# Questions and answers on a nanobody against a RidA family protein

Which part of the target does the binder cover? The target is a RidA family protein from Betaproteobacteria, and the sequence used may be one domain of it. The nanobody is modelled on a mostly small, greasy surface: helix faces rich in alanine and glycine, bordered by loops that carry polar and charged residues. No experiment stands behind these pages: the structures are computed, and so is every effect on binding.

Target sequence: MTSATIVRTNQKKNYSDSVEHNGVVYLRGCTPDDRSGDLADQTRQVLAGLDALLAAAGTSKSALLSATIYLRDIDEREKMNQLWSEWVDSNNVPARATVGVSGLGTSDCRIEISVTAAKLG

Starting nanobody: QVQLVESGGGLVQAGGSLRLSCAASGFTVSKYAMAWYRQAPGKEREWVAAISAGLGITKYADSVKGRFTISRDNAKNTVYLQMNSLKPEDTAVYYCYVFINQPYWGQGTQVTVSA

Predicted structure:
């Protein structure tokens, strides 16, 4: 049995918003649209953006498999964690890594999150 | 019990507008991400637009970006899809979608765009 089908949503020159293969959905990195706010504001936008991207892929945060959180300033991890804990499905937490990085797409971007999720039915 | 009821479809000339409604019951629309999908004859169902829980962050398929707007009215527990500048290729049955503990779909509403 082979699942040869790869489904790409909003495919662009250098990336797709999502890619699905073998029951797994891979989302592009999600960043805040409005970067004028602090880390908490940007985190809320990214988490809400993930909700919308997961729904667009036919899944939800209750099906998360992995999450990688990129922070411009790793010392802000606890502030990010407070918002993540309110957002994540506490019964279905993903495998998570949080790392500090020297740069994100623009100098005012404080956070980016990349996730994978199962497609459950 | 979760239910989604779409309405507002119909026949419209190219360049016209329609607003679809998805009346939800059994859950609060602002607590879950919601989406619109569509299915044209002979094609697979495809995603159109999504709106997040809470903040209402919106995302769109590239084919409708700039023409369609998803929105939510929490007081009426209803999600909308405003469709402007309609094209014949927008002809499809439109479905409202939410994932709570499992996916839920409405029965769909037909949109037909004539040249």
């Amino acid at each position: 049995m082979t699942s040869a089908t790869i489904v790409r949503t909003n495919q662009k020159k250098n990336y797709s918003d999502s890619v699905e293969h073998n029951g797994v959905v891979y989302l592009r990195g999600c960043t805040p649209d409005d970067r004028s706010g602090d880390l908490a504001d940007q985190t809320r936008q990214v988490l809400a953006g993930l909700d919308a991207l997961l729904a667009a892929a036919g899944t939800s945060k209750s099906a998360l498999l992995s999450a990688t959180i990129y922070l411009r300033d790793i010392d802000e991890r606890e502030k990010m964690n407070q918002l993540w804990s309110e957002w994540v499905d506490s019964n279905n937490v993903p495998a998570r890594a949080t790392v500090g990085v020297s740069g994100l797409g623009t100098s005012d971007c404080r956070i980016e999150i990349s996730v994978t999720a199962a497609k459950l039915g | 019990q979760v239910q989604l009821v779409e309405s507002g479809g119909g026949l419209v000339q190219a360049g016209g507008s329609l607003r679809l409604s998805c009346a939800a019951s059994g859950f609060t629309v602002s607590k879950y991400a919601m989406a619109w999908y569509r299915q044209a004859p002979g094609k697979e169902r495809e995603w159109v637009a999504a709106i997040s829980a809470g903040l209402g962050i919106t995302k769109y398929a590239d084919s409708v970006k700039g023409r369609f707007t998803i929105s939510r009215d929490n007081a009426k527990n209803t999600v909308y899809l405003q469709m402007n500048s309609l094209k014949p290729e927008d002809t499809a049955v439109y479905y409202c979608y939410v994932f709570i503990n499992q996916p839920y779909w409405g029965q769909g509403t037909q949109v037909t765009v004539s040249a």

Residues are numbered sequentially along each chain, so antibody numbering schemes do not apply.

How does the starting binder sit? In its first binding loop (CDR1), Ala33 rests on target Asp51. In CDR2, Ala50 meets Ala52, Ser52 and Ile57 meet Ala48, and Leu55 covers Arg44 and Ala48. Lys59 lies along Ala52 and Leu53, with its positive charge near that of Arg28. In CDR3, Tyr97 covers Ala55 and Gly58, and its side chain hydrogen-bonds to the backbone of Gly58; Phe99 lies on Thr59 and Ser60. The framework helps too: Tyr37 bonds to target backbone, Trp47 touches Thr9 and Ala56, and Asp62 forms a salt bridge with Lys12.

Each round below introduces mutations into the best design so far, called the reference.

## 1. Lys31Ser/Gly54Trp

Is predicted binding to the target preserved, improved, or reduced following Lys31Ser/Gly54Trp?

Prediction: Reduced. The reference stays as it is. Position 31 is in CDR1 and position 54 in CDR2, and neither has a steady target contact before or after the change. The serine removes a charge and the tryptophan adds a large ring, but the contacts do not explain the loss.

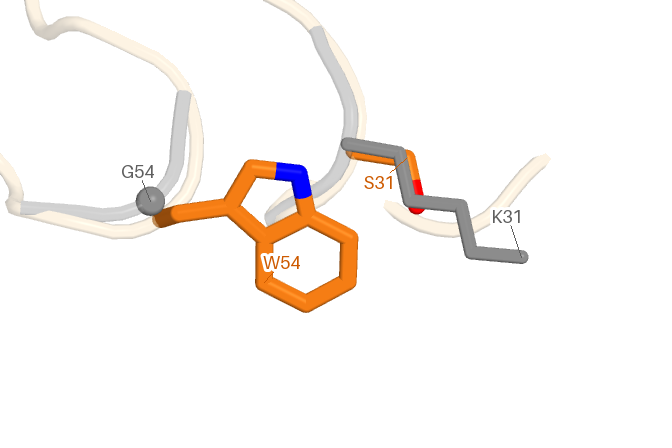
Lys31Ser and Gly54Trp, with old side chains in gray and new ones in orange; no target residue, which would be blue, is close enough to be drawn. Only one of the repeated predictions is pictured each time, with dashes for its possible hydrogen bonds; the text goes by what most predictions agree on, which may be fewer bonds.

## 2. Ile57Tyr/Tyr97Asn

Is binding predicted to be better after Ile57Tyr/Tyr97Asn, or not?

Prediction: Not. It is far worse, and the reference is kept. In the reference, Ile57 in CDR2 touches Ala48, while Tyr97 in CDR3 covers Ala55 and Gly58 and bonds to the Gly58 backbone. With both mutations, the model finds no placement it trusts. A likely factor is that asparagine, small and polar, cannot replace the broad aromatic ring at 97, though the pair is not separated here.

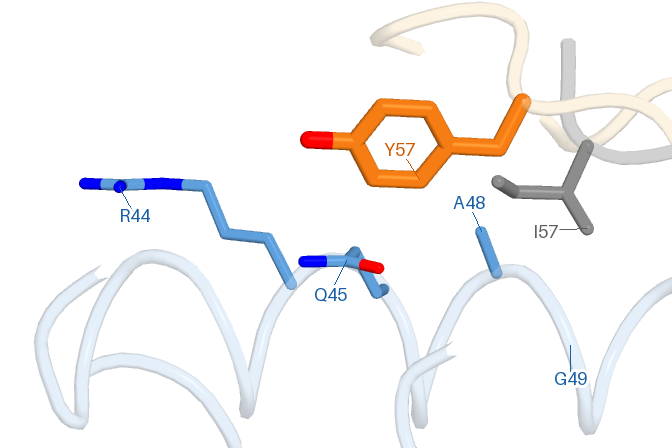
Ile57Tyr, shown near target residues Arg44, Gln45, Ala48 and Gly49.

## 3. Ala33Arg/Leu55Gln

Is it correct to say that the Ala33Arg/Leu55Gln variant is predicted to outperform the reference in binding the target?

Prediction: Incorrect; it underperforms by a wide margin and is set aside. Ala33, in CDR1, sits against Asp51, and Leu55, in CDR2, against Arg44 and Ala48. The variant has no reliable modelled position. Arginine might have been expected to welcome a nearby aspartate, but its size is a plausible problem where the reference has only a small alanine.

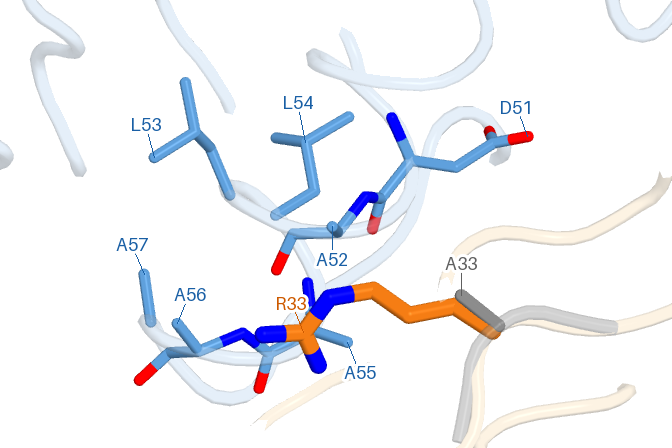
Ala33Arg, with the variant laid onto the earlier design's pose, near target residues Asp51 to Ala57.

## 4. Ala35Asn/Tyr97Phe

Does Ala35Asn/Tyr97Phe leave predicted binding unchanged?

Prediction: No, binding goes down, and steeply. The reference does not change. Ala35, at the CDR1 end, makes only slight contact with Ala55, the same target residue that Tyr97 covers from CDR3. Phenylalanine keeps the ring but drops the hydroxyl, and asparagine brings polarity to a greasy spot. The modelled complex becomes unreliable, and this round alone cannot say which mutation is responsible.

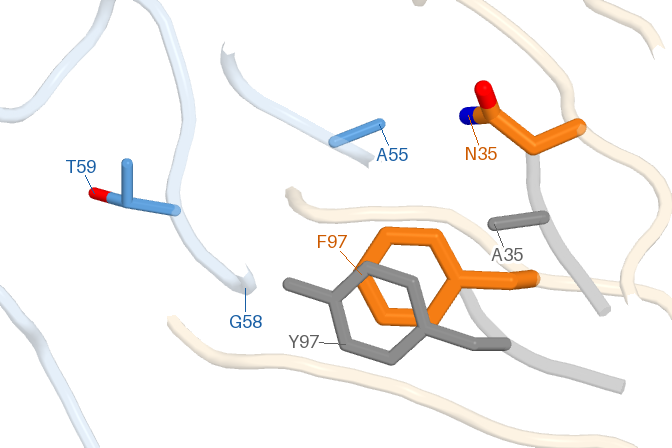
Tyr97Phe and Ala35Asn, with target residues Ala55, Gly58 and Thr59.

## 5. Ala35Pro/Tyr97Lys

Is predicted binding to the target preserved, improved, or reduced following Ala35Pro/Tyr97Lys?

Prediction: Reduced, by a large amount; the reference holds. The same two positions change, this time to a proline in CDR1 and a lysine in CDR3. Again no dependable pose emerges, so there are no new contacts to read. Lysine is charged and has no ring, which probably suits Ala55 and Gly58 poorly, but proline's share remains unknown.

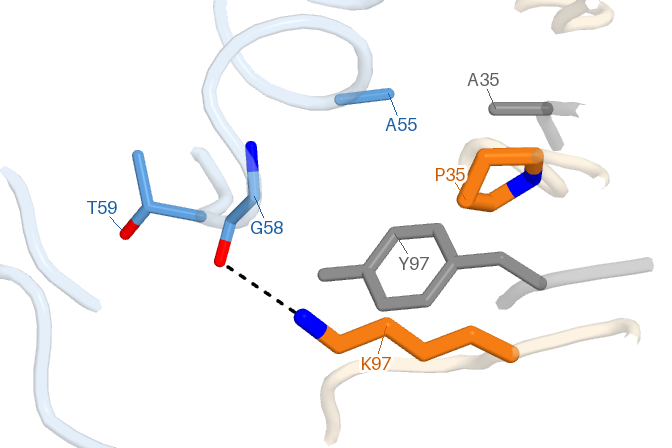
Tyr97Lys and Ala35Pro, with target residues Ala55, Gly58 and Thr59.

## 6. Ile57Ala/Tyr97Trp

Is binding predicted to be better after Ile57Ala/Tyr97Trp, or not?

Prediction: Not better; about the same. The reference is therefore retained. Ala57 still touches Ala48 from CDR2. In CDR3, Trp97 lies on Ala55, Gly58 and also Thr59, but the side-chain bond to the Gly58 backbone is gone. Nearby, Ser52 gains contact with Asp51 and Pro103 with Gly121, while Leu55 lets go of Arg44. One reading is that tryptophan's larger aromatic surface offsets the missing hydrogen bond.

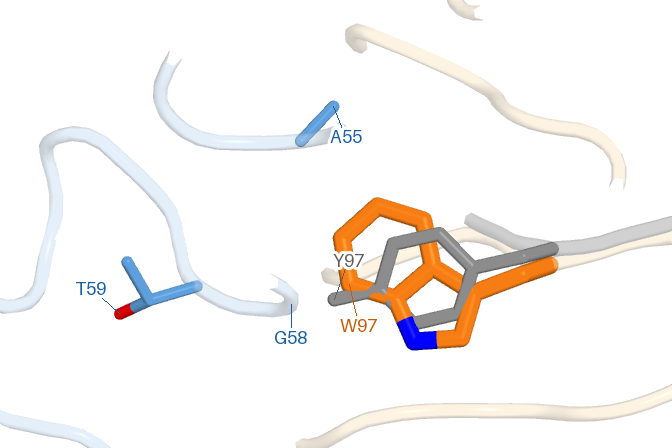
Tyr97Trp, with target residues Ala55, Gly58 and Thr59.

## 7. Ala50Lys/Tyr97Arg

Is it correct to say that the Ala50Lys/Tyr97Arg variant is predicted to outperform the reference in binding the target?

Prediction: Incorrect; it does far worse, and the reference remains in place. Ala50 in CDR2 normally meets Ala52, and Tyr97 covers Ala55 and Gly58. Here the binder is modelled in a different pose. Lys50 forms a salt bridge with Asp33 but comes close to the like charge of Arg35, while Arg97 touches Ser36 and pairs with Asp108. It seems that two added positive charges fit the original greasy patch badly, even though they find acidic partners elsewhere.

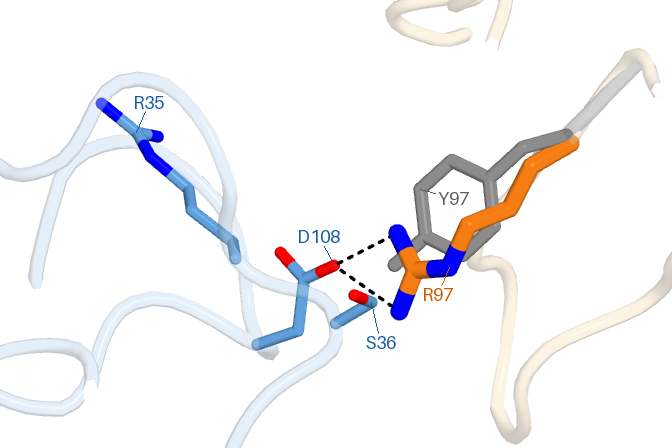
Tyr97Arg, with the old binder laid onto the new pose, near target residues Arg35, Ser36 and Asp108.

## 8. Ala33Ser/Ile57Thr

Does Ala33Ser/Ile57Thr leave predicted binding unchanged?

Prediction: No, binding goes down by a large step, and neither mutation is adopted. Ser33 in CDR1 stays against Asp51 and adds a side-chain hydrogen bond to its backbone. Thr57 in CDR2 still touches Ala48. Ala50 gains contact with Ala56, whereas Tyr97 loses its hold on Ala55. Contacts this similar do not account for so large a drop.

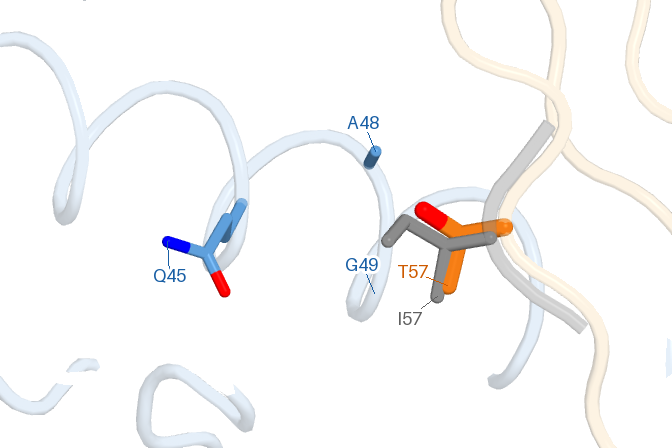
Ile57Thr, with target residues Gln45, Ala48 and Gly49.

## 9. Ile57Tyr/Lys59Leu

Is predicted binding to the target preserved, improved, or reduced following Ile57Tyr/Lys59Leu?

Prediction: Improved. Both CDR2 mutations are carried forward, and this variant becomes the reference. Ile57 touched only Ala48; Tyr57 reaches Ala48, Gly49 and Ala52 and also hydrogen-bonds to Asp33. Leu59 keeps the contact with Ala52 and Leu53 that Lys59 had, without placing a positive charge near Arg28. Wider contact at 57 and relief from like charges at 59 could both contribute, but the pair is not split.

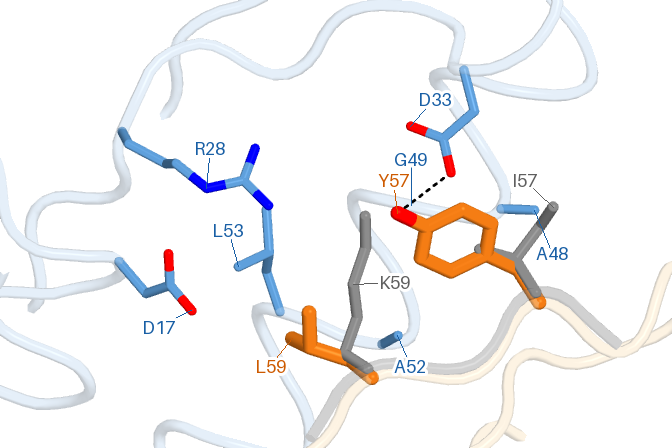
Lys59Leu and Ile57Tyr, with target residues including Arg28, Asp33, Ala48, Ala52 and Leu53.

## 10. Leu55Gly/Tyr57Ile

Is binding predicted to be better after Leu55Gly/Tyr57Ile, or not?

Prediction: Not. It's worse, so the reference keeps Leu55 and Tyr57. Leu55 rests on Ala48 in the current reference, and Gly55 has no steady contact at all. Ile57 still touches Ala48 and Gly49 but gives up Ala52 and the bond to Asp33. Ala50 picks up Ala56. The likely reason is simply less side chain against the helix, with the loss shared between two positions.

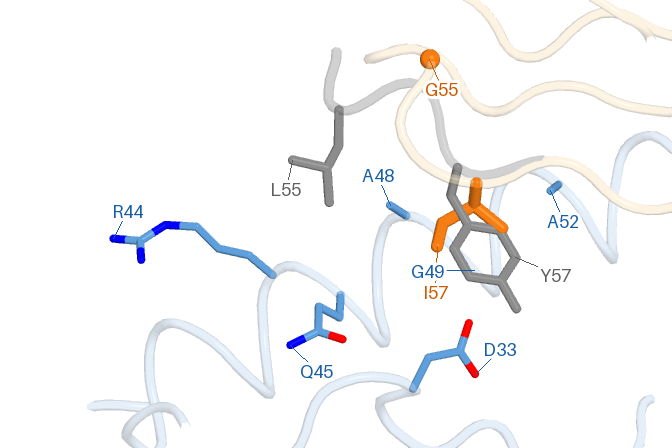
Tyr57Ile and Leu55Gly, with target residues including Asp33, Arg44, Ala48 and Ala52.

## 11. Leu55Gly/Tyr57Asp

Is it correct to say that the Leu55Gly/Tyr57Asp variant is predicted to outperform the reference in binding the target?

Prediction: Incorrect; it underperforms badly, and the reference stands. Gly55 again leaves its place empty. Asp57 touches Ala48 and Gly49 and its side chain bonds to the Gly49 backbone, but it lies near the like charge of Asp33, and Tyr97 loses Ala55. Gly55 is common to this round and the last, yet the fall is larger here. That suggests aspartate suits position 57 less than isoleucine does, plausibly because of the repulsion from Asp33.

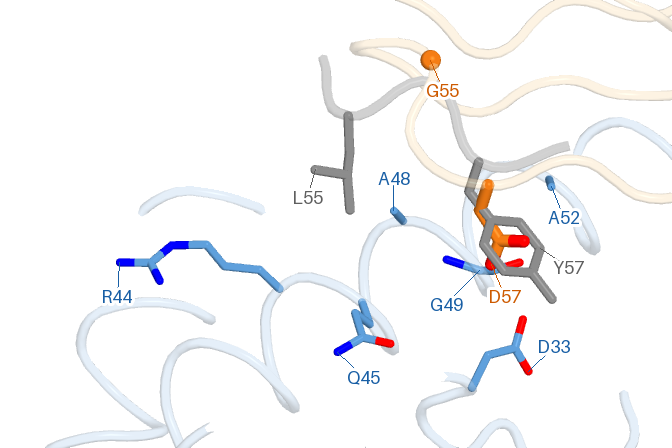
Tyr57Asp and Leu55Gly, with target residues including Asp33, Arg44, Ala48 and Gly49.

## 12. Ala50Val/Tyr57His

Does Ala50Val/Tyr57His leave predicted binding unchanged?

Prediction: No, binding goes down a long way. The reference carries on with Ala50 and Tyr57. Val50 still meets Ala52, and His57 keeps the hydrogen bond to Asp33, but it no longer lies on Ala48, Gly49 or Ala52. Tyr97 also loses a bond to the Thr59 backbone. By inference, the polar link to Asp33 is not enough without the greasy contact around it, though valine's extra bulk may matter as well.

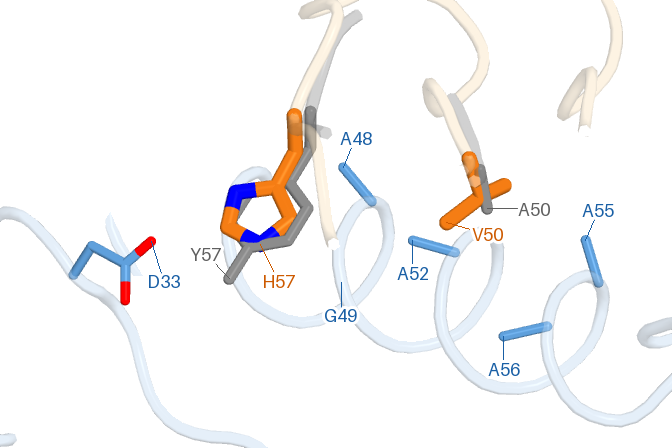
Tyr57His and Ala50Val, with target residues including Asp33, Ala48, Gly49 and Ala52.

## 13. Tyr97Phe/Ile100Pro

Is predicted binding to the target preserved, improved, or reduced following Tyr97Phe/Ile100Pro?

Prediction: Improved. Both CDR3 mutations join Tyr57 and Leu59 in a new reference. Phe97 still covers Ala55 and Gly58 but gives up the side-chain bonds to the backbone of Gly58 and Thr59. Position 100, which only grazed Ser62 as isoleucine, now makes a backbone hydrogen bond to it as proline. Two more backbone bonds appear, from Ala53 to Asp51 and from Phe99 to Ser60. Perhaps these outweigh the lost hydroxyl contacts; neither mutation can claim the gain alone.

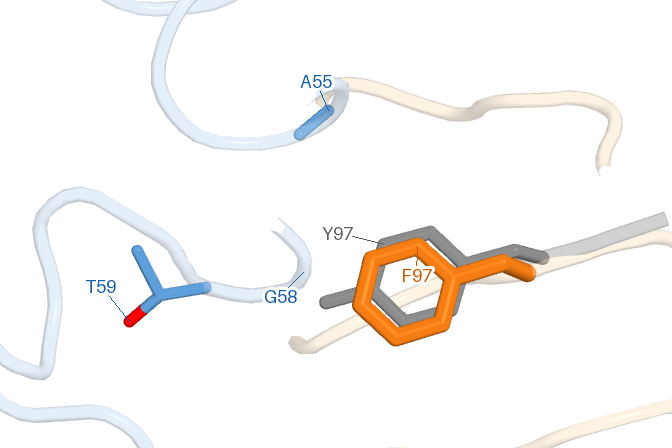
Tyr97Phe, with target residues Ala55, Gly58 and Thr59.

## 14. Ser52Arg/Pro100Gly

Is binding predicted to be better after Ser52Arg/Pro100Gly, or not?

Prediction: Not. It's far worse, and the reference is unaltered. Ser52, in CDR2, sits against Ala48 and Asp51; Pro100, in CDR3, holds Ser62 through its backbone. With both replaced, the model cannot place the binder with confidence. Arginine's bulk is a reasonable suspect in a spot filled by a small serine, but the glycine may contribute too.

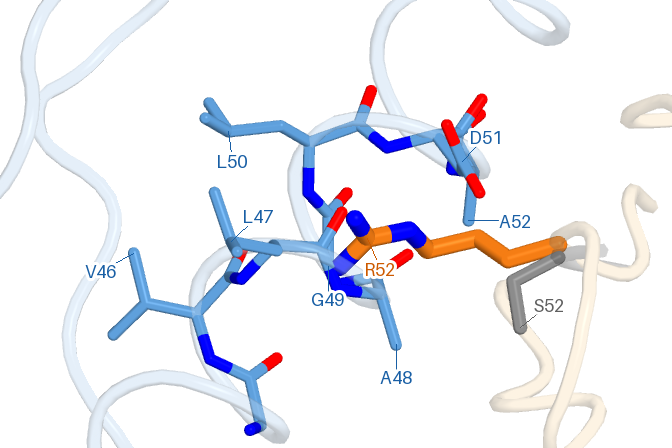
Ser52Arg, with the variant laid onto the earlier design's pose, near target residues including Ala48, Asp51 and Ala52.

## 15. Phe97Tyr/Asn101Gly

Is it correct to say that the Phe97Tyr/Asn101Gly variant is predicted to outperform the reference in binding the target?

Prediction: Incorrect; it underperforms, and the reference keeps Phe97 and Asn101. Tyr97 lies on Ala55 and Gly58 as before and regains side-chain bonds to the backbone of Gly58 and Thr59. Gly101, however, loses the light touch that Asn101 had on Ser62 and Leu120, and the backbone bonds from Phe99 to Ser60 and from Pro100 to Ser62 disappear. The regained hydroxyl bonds apparently do not make up for those losses elsewhere in CDR3.

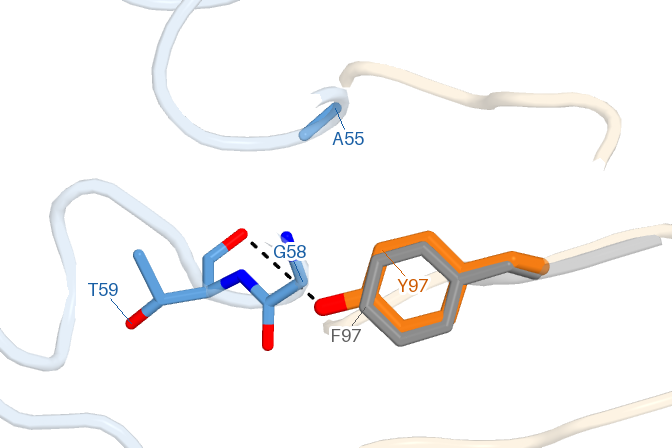
Phe97Tyr, with target residues Ala55, Gly58 and Thr59.

## 16. Leu55Gln/Pro103Phe

Does Leu55Gln/Pro103Phe leave predicted binding unchanged?

Prediction: No, binding goes down, and the reference is not replaced. In CDR2, Gln55 shifts its contact from Ala48 to Arg44. In CDR3, Phe103 lies firmly on Leu120 and Gly121, where Pro103 only brushed Leu120. More contact at 103 does not rescue the pair; a polar side chain in place of leucine beside Ala48 may be part of the cost.

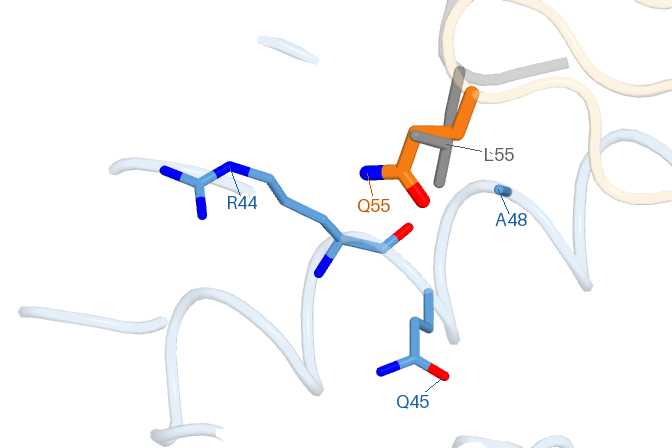
Leu55Gln, with target residues Arg44, Gln45 and Ala48.

## 17. Phe97Leu/Phe99Trp

Is predicted binding to the target preserved, improved, or reduced following Phe97Leu/Phe99Trp?

Prediction: Reduced. The reference is kept. Leu97 only skims Ala55 and Gly58, which Phe97 covers well. Trp99 retains Thr59, Ser60, Leu120 and the backbone bond to Ser60, and adds Gly58, while Ala53 loses its backbone bond to Asp51. The weaker contact at 97 fits the loss of an aromatic ring, although tryptophan's effect is not isolated.

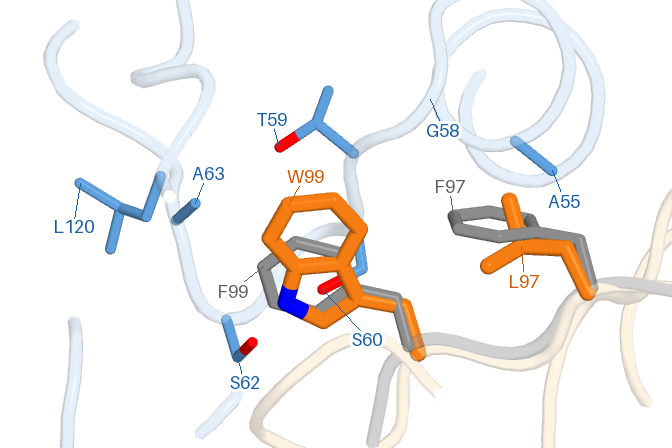
Phe99Trp and Phe97Leu, with target residues including Ala55, Gly58, Thr59, Ser60 and Leu120.

## Which design comes out best?

The best prediction belongs to the variant from round 13, which carries Ile57Tyr, Lys59Leu, Tyr97Phe and Ile100Pro relative to the start. Its modelled interface is confident, but whether it binds in reality is unknown.

Final nanobody: QVQLVESGGGLVQAGGSLRLSCAASGFTVSKYAMAWYRQAPGKEREWVAAISAGLGYTLYADSVKGRFTISRDNAKNTVYLQMNSLKPEDTAVYYCFVFPNQPYWGQGTQVTVSA

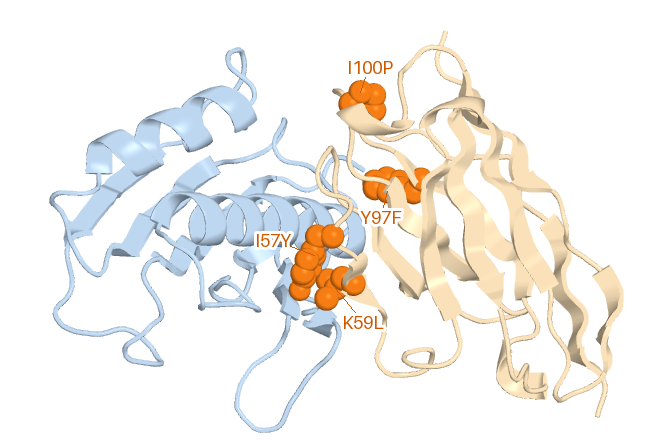
The whole final complex, with the target in pale blue, the binder in pale orange, and the side chains that differ from the start as orange spheres.

## What does this target want from a binder?

The predictions favor an aromatic side chain at 97, over Ala55 and Gly58. Tyrosine, tryptophan and phenylalanine all appear in designs that hold up, while asparagine, lysine, arginine and leucine appear only in losing pairs. Phenylalanine also features in one failure, alongside Asn35, so the ring alone is no guarantee.

At 57, they favor tyrosine, which combines contact along Ala48, Gly49 and Ala52 with a hydrogen bond to Asp33. An acidic residue there is best avoided. At 59, leucine suits Ala52 and Leu53 and keeps positive charge away from Arg28, though it was tested only together with Tyr57. Leucine is also favored at 55, since glycine and glutamine lose each time, always in company.

Small residues look safest at 33, 35, 50 and 52, where every replacement tried belongs to a losing pair. In CDR3, Phe99 and Pro100 serve the loop from Thr59 to Ser62, but the evidence for each is tied to a partner mutation. The framework contacts, including the Asp62 salt bridge with Lys12, are never tested and are sensibly left alone. Overall, the predictions favor greasy and aromatic contact on the alanine-rich helices, and caution about bulk or charge at its center.